A binder at this site on a bacterial phosphotyrosine protein phosphatase must cover an acidic stretch of helix and a neighboring loop of mixed polar and nonpolar character. Burying carboxylates strips them of water, a cost that the interface has to repay. All structures and binding effects described here are computed, not measured.

The target sequence is: MTNVLFVCSRNRWRSPTAERIYRGKAGLNVRSAGTSKVAVHPLTADDVAWSDVIILMEDKHKSRMTAAFPDGIRYKDIHVLGIPDDYRFMQPELVEELTQAIDAILFPQE

The starting design, an 82-residue minibinder, is: SLSNLRKLLEALIHSPDPRRSPEYREVMAQLAGMGRKERRRSGERLVRMAKNAVAASRLSPERKERVYRQLEQFRRDVDALQ

A model of the two together, with the target as the first chain:
């Protein structure tokens, strides 16, 4: 089982969409979180410790996570997708872009 | 679209002169047929998707950098379509 953590700012559109797409996928456990204090699920040290792979939507999310949990992220497998805050939950274009990018990270050669 | 992504990646990874390849020209033709706002959005999305595909690939770092430079050229070509 691979523990995958999806991170954006408020945990409202991008990271919950990724979680929904991969929920129940064989071989994966998934969570999502936000770097904002007012996120639906604010990112915690326990989330970072739990994860094997961290997939962030933007560079600023990586910067915030690294500043907040420098020891917890030291050896984590971290990816930044560069997907802007231009989408709503489960918007088809967001689903397409997330699936293409995340499948390439998690299921290479498939 | 995923079809345009595949064509763009085929050109950038495998063609010795990507901008002259049929695949690159087909992507440019489809973007040229869009209105200006849609074209900018679609082009930016293609660049992001291509960068993520290349980053996740097994290409050498040197080959990845070559493709990233070609993607910057693609961005400029799309901007030139107006």
């Amino acid at each position: 089982m691979t523990n995958v953590l999806f991170v954006c700012s408020r945990n409202r559109w991008r990271s919950p969409t990724a979680e929904r797409i991969y929920r129940g996928k064989a071989g994966l456990n998934v969570r999502s979180a936000g770097t904002s204090k007012v996120a639906v699920h604010p990112l915690t040290a326990d989330d970072v410790a739990w994860s094997d792979v961290i997939i962030l939507m933007e560079d600023k999310h990586k910067s915030r996570m690294t500043a907040a949990f420098p020891d917890g992220i030291r050896y984590k497998d971290i990816h930044v997708l560069g997907i802007p805050d231009d989408y709503r939950f489960m918007q088809p274009e967001l689903v397409e872009e997330l699936t293409q990018a995340i499948d390439a990270i998690l299921f290479p050669q498939e | 679209s995923l079809s345009n992504l595949r064509k763009l990646l085929e050109a950038l990874i495998h063609s010795p002169d990507p901008r002259r390849s049929p695949e690159y020209r087909e992507v440019m033709a489809q973007l040229a047929g869009m209105g200006r706002k849609e074209r900018r959005r679609s082009g930016e999305r293609l660049v992001r998707m291509a960068k993520n595909a290349v980053a996740a690939s097994r290409l050498s770092p040197e080959r990845k950098e070559r493709v990233y430079r070609q993607l910057e050229q693609f961005r400029r070509d799309v901007d030139a379509l107006q």

The target presents Glu93, Glu96, Glu97, Gln100 and Ala101 on the helix, and Leu81 through Pro84, Asp86 and Tyr87 on the loop. The binder meets them mainly with Arg45, Arg48, Met49 and Asn52 of its third helix. Each mutant is built from and compared with the best design so far, the incumbent.

## Mutant 1

Modeling suggests that, upon changing arginine 45 to methionine, arginine 48 to leucine and arginine 58 to alanine, the binder loses much of its affinity. No reliable pose emerges. In the incumbent, Arg45 forms salt bridges with target Glu96 and Glu97 and hydrogen-bonds to the Glu93 backbone. Arg48 pairs with Glu97, hydrogen-bonds to Tyr87 and rests on Pro84, while Arg58 lies in a loop without lasting target contact. The nonpolar replacements probably leave the glutamates uncompensated.

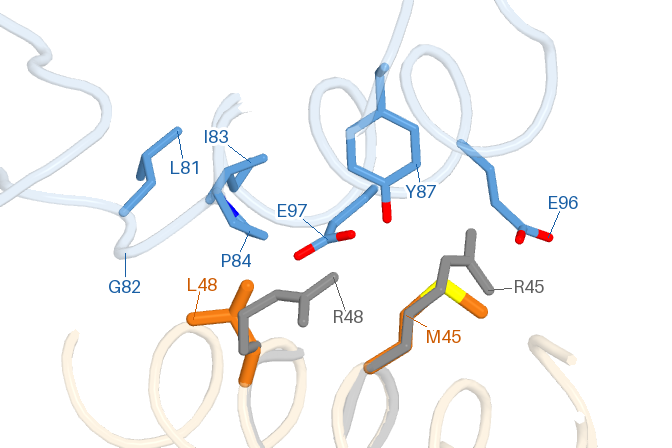
Arginine 45 to methionine and arginine 48 to leucine, overlaid on the incumbent's pose near target Tyr87, Glu96 and Glu97, with old side chains gray, new ones orange and target residues blue. Here and below, any dashes link polar atoms that lie close in one sampled model; some don't hold up in repeat predictions, and the text doesn't count them.

## Mutant 2

The mutant carrying arginine 41 to alanine, arginine 48 to valine and methionine 49 to phenylalanine is set against the incumbent, and its predicted binding is far inferior. Its placement is uncertain. Arg41 only grazes the target, but valine cannot reproduce the polar bonds of Arg48, and a rigid ring may fit poorly where Met49 lies against target Glu97 and Gln100.

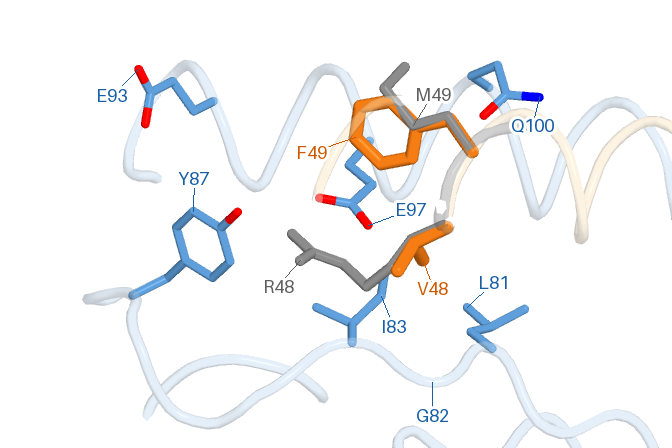
Arginine 48 to valine and methionine 49 to phenylalanine, overlaid on the incumbent's pose near target Tyr87, Glu97 and Gln100.

## Mutant 3

For arginine 45 to lysine with arginine 58 to lysine, the computed effect on binding is unfavorable. Lys45 keeps the bonds to target Glu96 and the Glu93 backbone, but no longer packs against Glu93 and touches Glu97 without a salt bridge. Position 58 stays out of contact. Charge is conserved, so the broader guanidinium group may matter, since it can engage more partners than an amine.

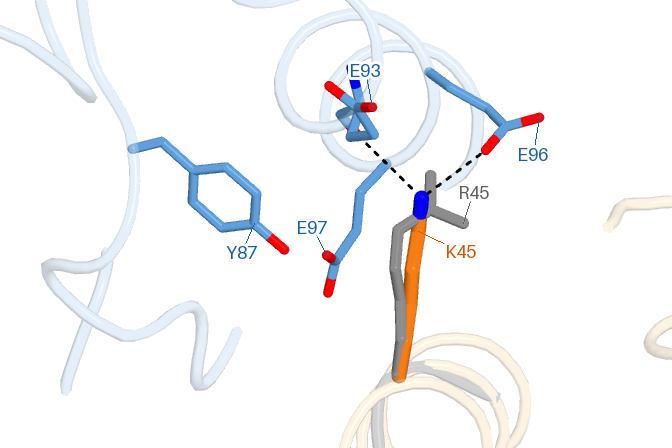
Arginine 45 to lysine, with target Glu93, Glu96 and Glu97.

## Mutant 4

With leucine 2 to isoleucine, arginine 48 to asparagine and alanine 56 to lysine, the modeled interaction is severely undermined. No dependable complex is obtained. Leu2, in the first helix, normally lies against target Glu96, and Ala56 against Ala104, where lysine could be crowded. Asparagine is polar, but neutral and probably too short to span Tyr87 and Glu97 as Arg48 does.

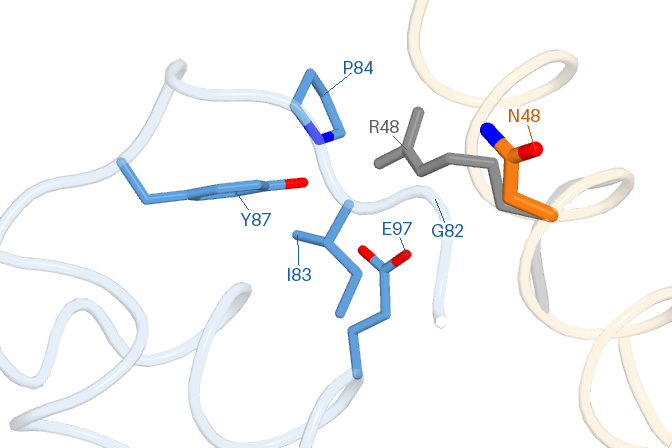
Arginine 48 to asparagine, overlaid on the incumbent's pose near target Pro84, Tyr87 and Glu97.

## Mutant 5

Modeling indicates that, after arginine 45 to phenylalanine, methionine 49 to leucine and serine 60 to threonine, affinity falls sharply. The binder finds no convincing position. Phenylalanine offers no charge to target Glu96 and Glu97, and leucine alters the shape presented to Glu97 and Gln100. Ser60, a loop residue without stable target contact, seems the least likely cause.

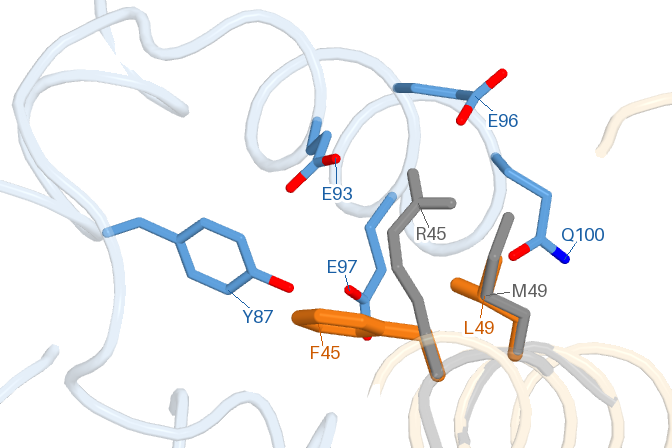
Arginine 45 to phenylalanine and methionine 49 to leucine, overlaid on the incumbent's pose near target Glu96, Glu97 and Gln100.

## Mutant 6

Set against the incumbent, the mutant with methionine 49 to leucine and proline 61 to alanine shows far inferior predicted binding. Its pose is unreliable. Pro61, in the fourth helix, has no persistent target contact, which suggests that branched leucine cannot follow target Glu97 and Gln100 as flexible methionine does. An effect of the proline replacement on the fold remains possible.

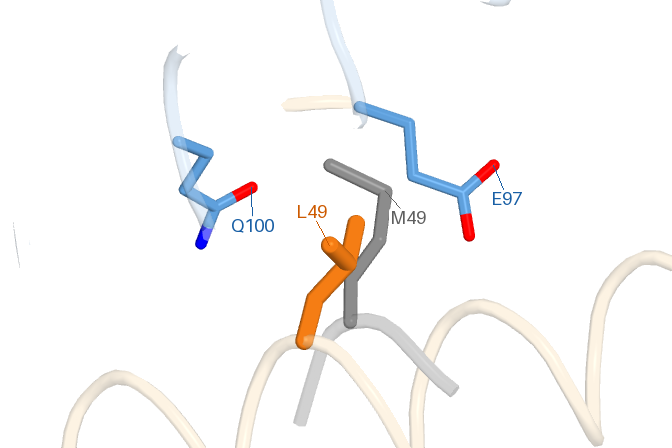
Methionine 49 to leucine, with target Glu97 and Gln100.

## Mutant 7

The computed effect of arginine 41 to leucine with alanine 53 to isoleucine is favorable. Ile53 packs against target Gln100, which alanine only brushes, while Leu41 gives up faint contacts with Tyr87, Gln91 and Glu93. Packing also spreads elsewhere: binder Arg48 onto Glu97, Met49 onto Glu96 and Ala56 onto Ile105. Arg45 loses its Glu93 backbone bond and Glu97 salt bridge, a loss the wider packing apparently outweighs. Both replacements pass into the new incumbent.

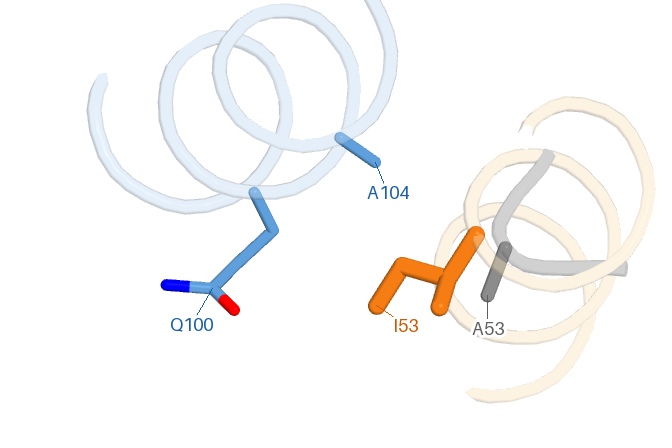
Alanine 53 to isoleucine, with target Gln100 and Ala104.

## Mutant 8

Owing to leucine 2 to arginine, arginine 48 to glutamate and alanine 56 to glutamate, the predicted interaction is greatly weakened. No trustworthy pose results. Glu48 would face target Glu97 with a like charge, turning attraction into repulsion. The other replacements put charges where Leu2 packs against Glu96 and Gln100, and Ala56 against Ala104 and Ile105.

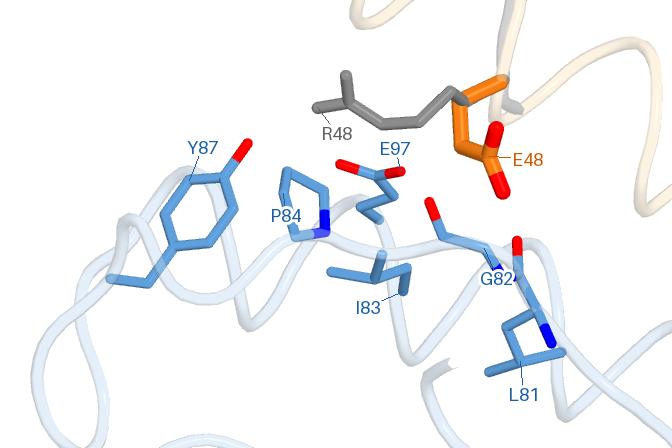
Arginine 48 to glutamate, overlaid on the incumbent's pose near target Pro84, Tyr87 and Glu97.

## Mutant 9

Modeling suggests that, upon changing leucine 41 to isoleucine, asparagine 52 to arginine and isoleucine 53 to alanine, the binder gains affinity. Like asparagine, Arg52 hydrogen-bonds to the target Leu81 backbone and touches Ala101. It gives up packing on Leu81, but lies along Glu97 and Gln100 and adds a salt bridge to Glu97. Ile41 packs against Asp86 and Tyr87, and binder Met49 gains a backbone hydrogen bond with Gln100.

In exchange, binder positions 2, 5 and 53 lose their packing on Gln100, Arg48 loses its packing on Glu97, and Glu44 approaches the like-charged Asp86. The new salt bridge plausibly helps, although no replacement is isolated. This mutant becomes the incumbent, with position 53 restored to alanine.

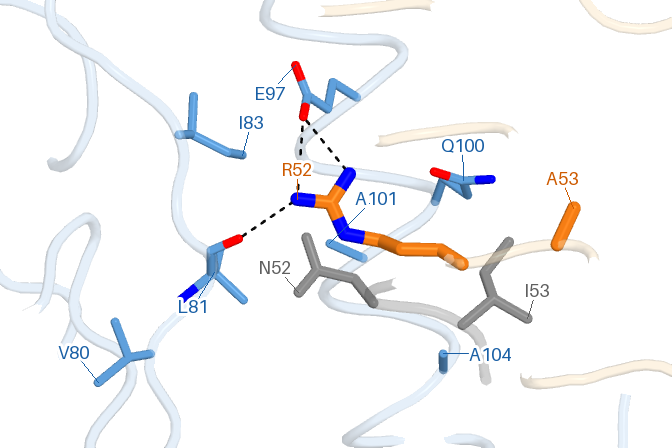
Asparagine 52 to arginine and isoleucine 53 to alanine, with target Leu81, Glu97, Gln100 and Ala101.

## Mutant 10

The mutant with arginine 48 to glutamine and arginine 52 to lysine is compared with the incumbent, and its predicted binding is much poorer. It cannot be placed with confidence. Both arginines form salt bridges with target Glu97. Glutamine is uncharged, and lysine may be unable to hold Glu97 and the Leu81 backbone at once.

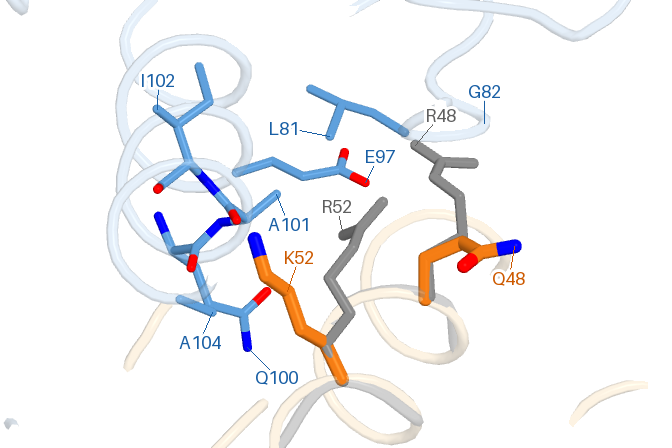
Arginine 48 to glutamine and arginine 52 to lysine, overlaid on the incumbent's pose near target Leu81, Glu97 and Gln100.

## Mutant 11

For serine 1 to glutamate with arginine 40 to methionine, the computed effect is unfavorable. The terminal Ser1 hydrogen-bonds to target Glu96, whereas Glu1 scarcely reaches it, as expected of like charges. Position 40 has no lasting contact in either form. Binder Glu44 moves away from Asp86, but the lost hydrogen bond and reduced positive charge probably count for more.

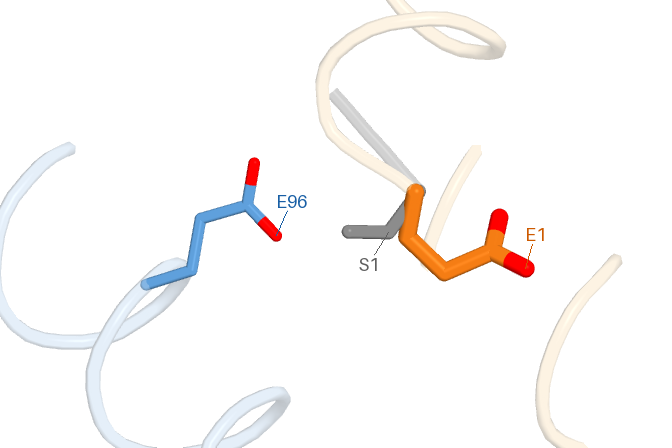
Serine 1 to glutamate, with target Glu96.

## Mutant 12

With glutamate 44 to tyrosine, arginine 45 to tyrosine and arginine 48 to aspartate, the modeled interaction is badly undermined. No credible pose is found. Tyr44 would remove a like-charge pairing with target Asp86, but Asp48 would create one with Glu97 and forfeit the reach to Tyr87. Tyr45 also removes the arginine lying against Glu93.

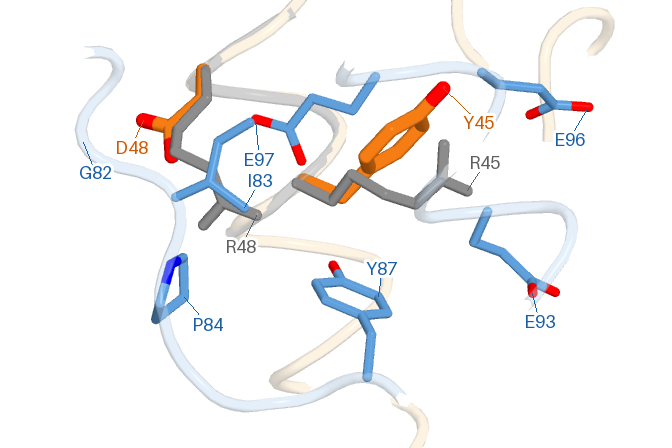
Arginine 48 to aspartate and arginine 45 to tyrosine, overlaid on the incumbent's pose near target Tyr87, Glu93 and Glu97.

## Mutant 13

Modeling indicates that, after arginine 45 to phenylalanine and arginine 52 to leucine, the binder loses substantial affinity. The bound arrangement is uncertain. Leucine can supply neither the salt bridge to target Glu97 nor a side-chain hydrogen bond to Leu81, and phenylalanine removes a further positive charge beside Glu93.

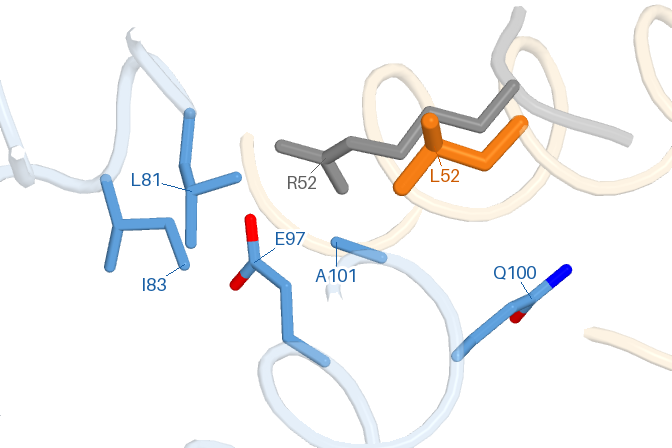
Arginine 52 to leucine, with target Leu81, Glu97, Gln100 and Ala101.

## Mutant 14

Set against the incumbent, the mutant with arginine 40 to glutamine and arginine 45 to serine shows far inferior predicted binding. Ser45 trades packing on target Glu93 for a hydrogen bond to Glu97, and position 40 remains out of contact. Binder Arg48 gains packing on Glu97, Arg52 hydrogen-bonds to Gln100, and Glu44 withdraws from Asp86. These contacts do not explain so large a decline. Losing two positive charges near an acidic surface may be responsible.

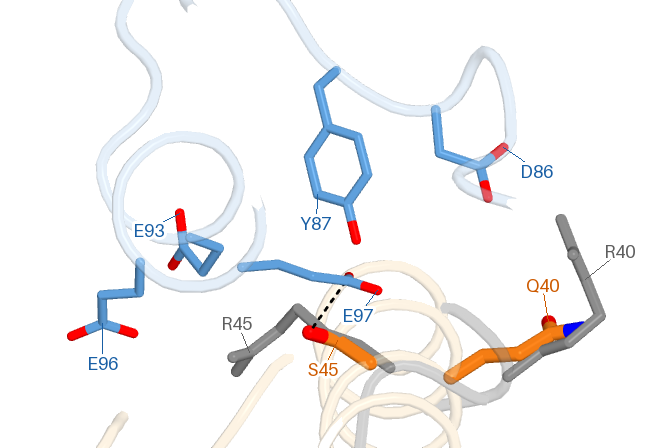
Arginine 45 to serine and arginine 40 to glutamine, with target Asp86, Glu93 and Glu97.

## Mutant 15

The computed effect of methionine 49 to threonine with arginine 52 to isoleucine is strongly unfavorable. The binder has no well-defined pose. Threonine is probably too short to cover target Glu96, Glu97 and Gln100 as Met49 does, and isoleucine lacks the polar tip with which Arg52 links Leu81 and Glu97.

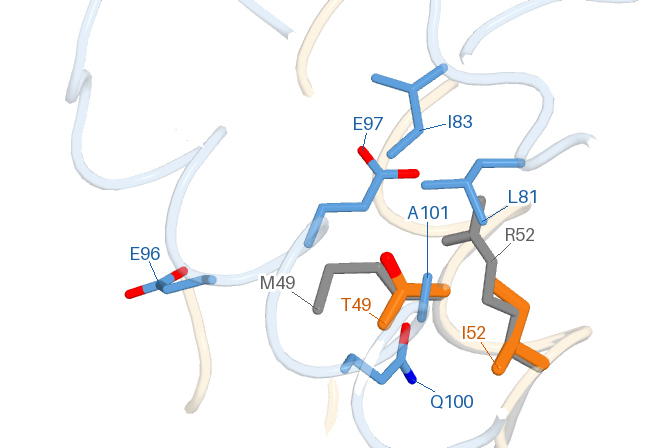
Arginine 52 to isoleucine and methionine 49 to threonine, overlaid on the incumbent's pose near target Leu81, Glu97 and Gln100.

## Mutant 16

Owing to isoleucine 41 to arginine, arginine 45 to valine and arginine 52 to histidine, the predicted interaction is greatly weakened. No reliable complex emerges. Arg41 displaces the isoleucine that packs against target Asp86 and Tyr87, and valine shortens the side chain facing Glu93. Histidine, short and mostly neutral, is unlikely to preserve the Glu97 salt bridge.

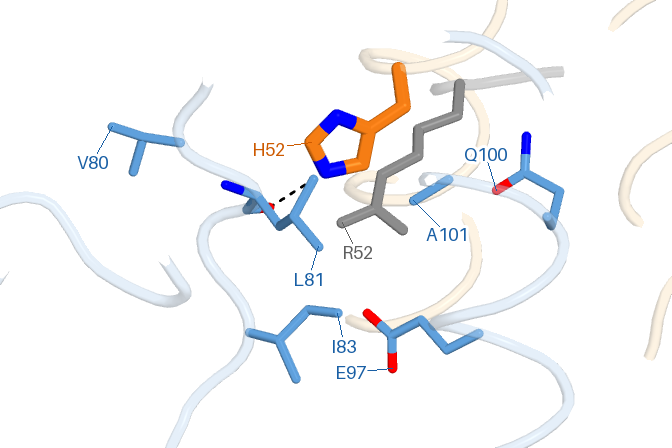
Arginine 52 to histidine, with target Leu81, Glu97, Gln100 and Ala101.

## The resulting design

Mutant 9 is the best overall, with a confidently modeled interface and predicted binding far better than that of the start. Its net replacements are arginine 41 to isoleucine and asparagine 52 to arginine.

Its sequence is: SLSNLRKLLEALIHSPDPRRSPEYREVMAQLAGMGRKERRISGERLVRMAKRAVAASRLSPERKERVYRQLEQFRRDVDALQ

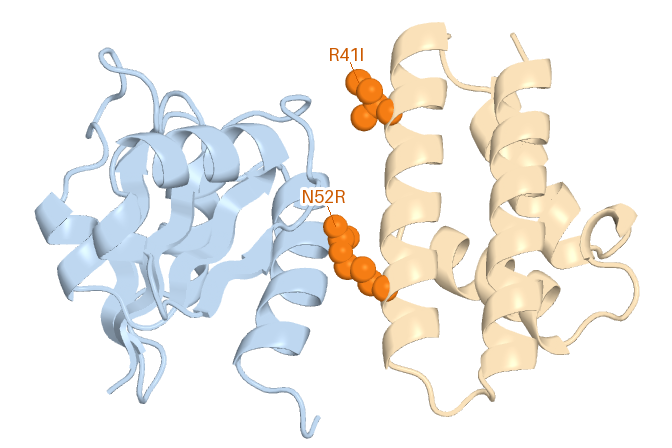
The whole final complex, with the target pale blue, the binder pale orange and side chains that differ from the start as orange spheres.

## What the target asks of a binder

The predictions favor long, positively charged side chains converging on target Glu97, each with a second anchor in the loop: binder Arg48 at Pro84 and Tyr87, and Arg52 at the Leu81 backbone. They also favor arginine at binder position 45 beside Glu93, and flexible methionine at 49 across Glu96, Glu97 and Gln100. At the edges, Ile41 covers target Asp86 and Tyr87, while Ser1 donates a hydrogen bond to Glu96 and Leu2 packs against it.

The models disfavor acidic residues facing the target glutamates, shorter or uncharged substitutes for the three interface arginines, and branched or aromatic side chains at position 49. Even lysine appears an inadequate stand-in for arginine. Because every mutant combines replacements, these preferences are inferred from recurring patterns, and none is established for a single position alone.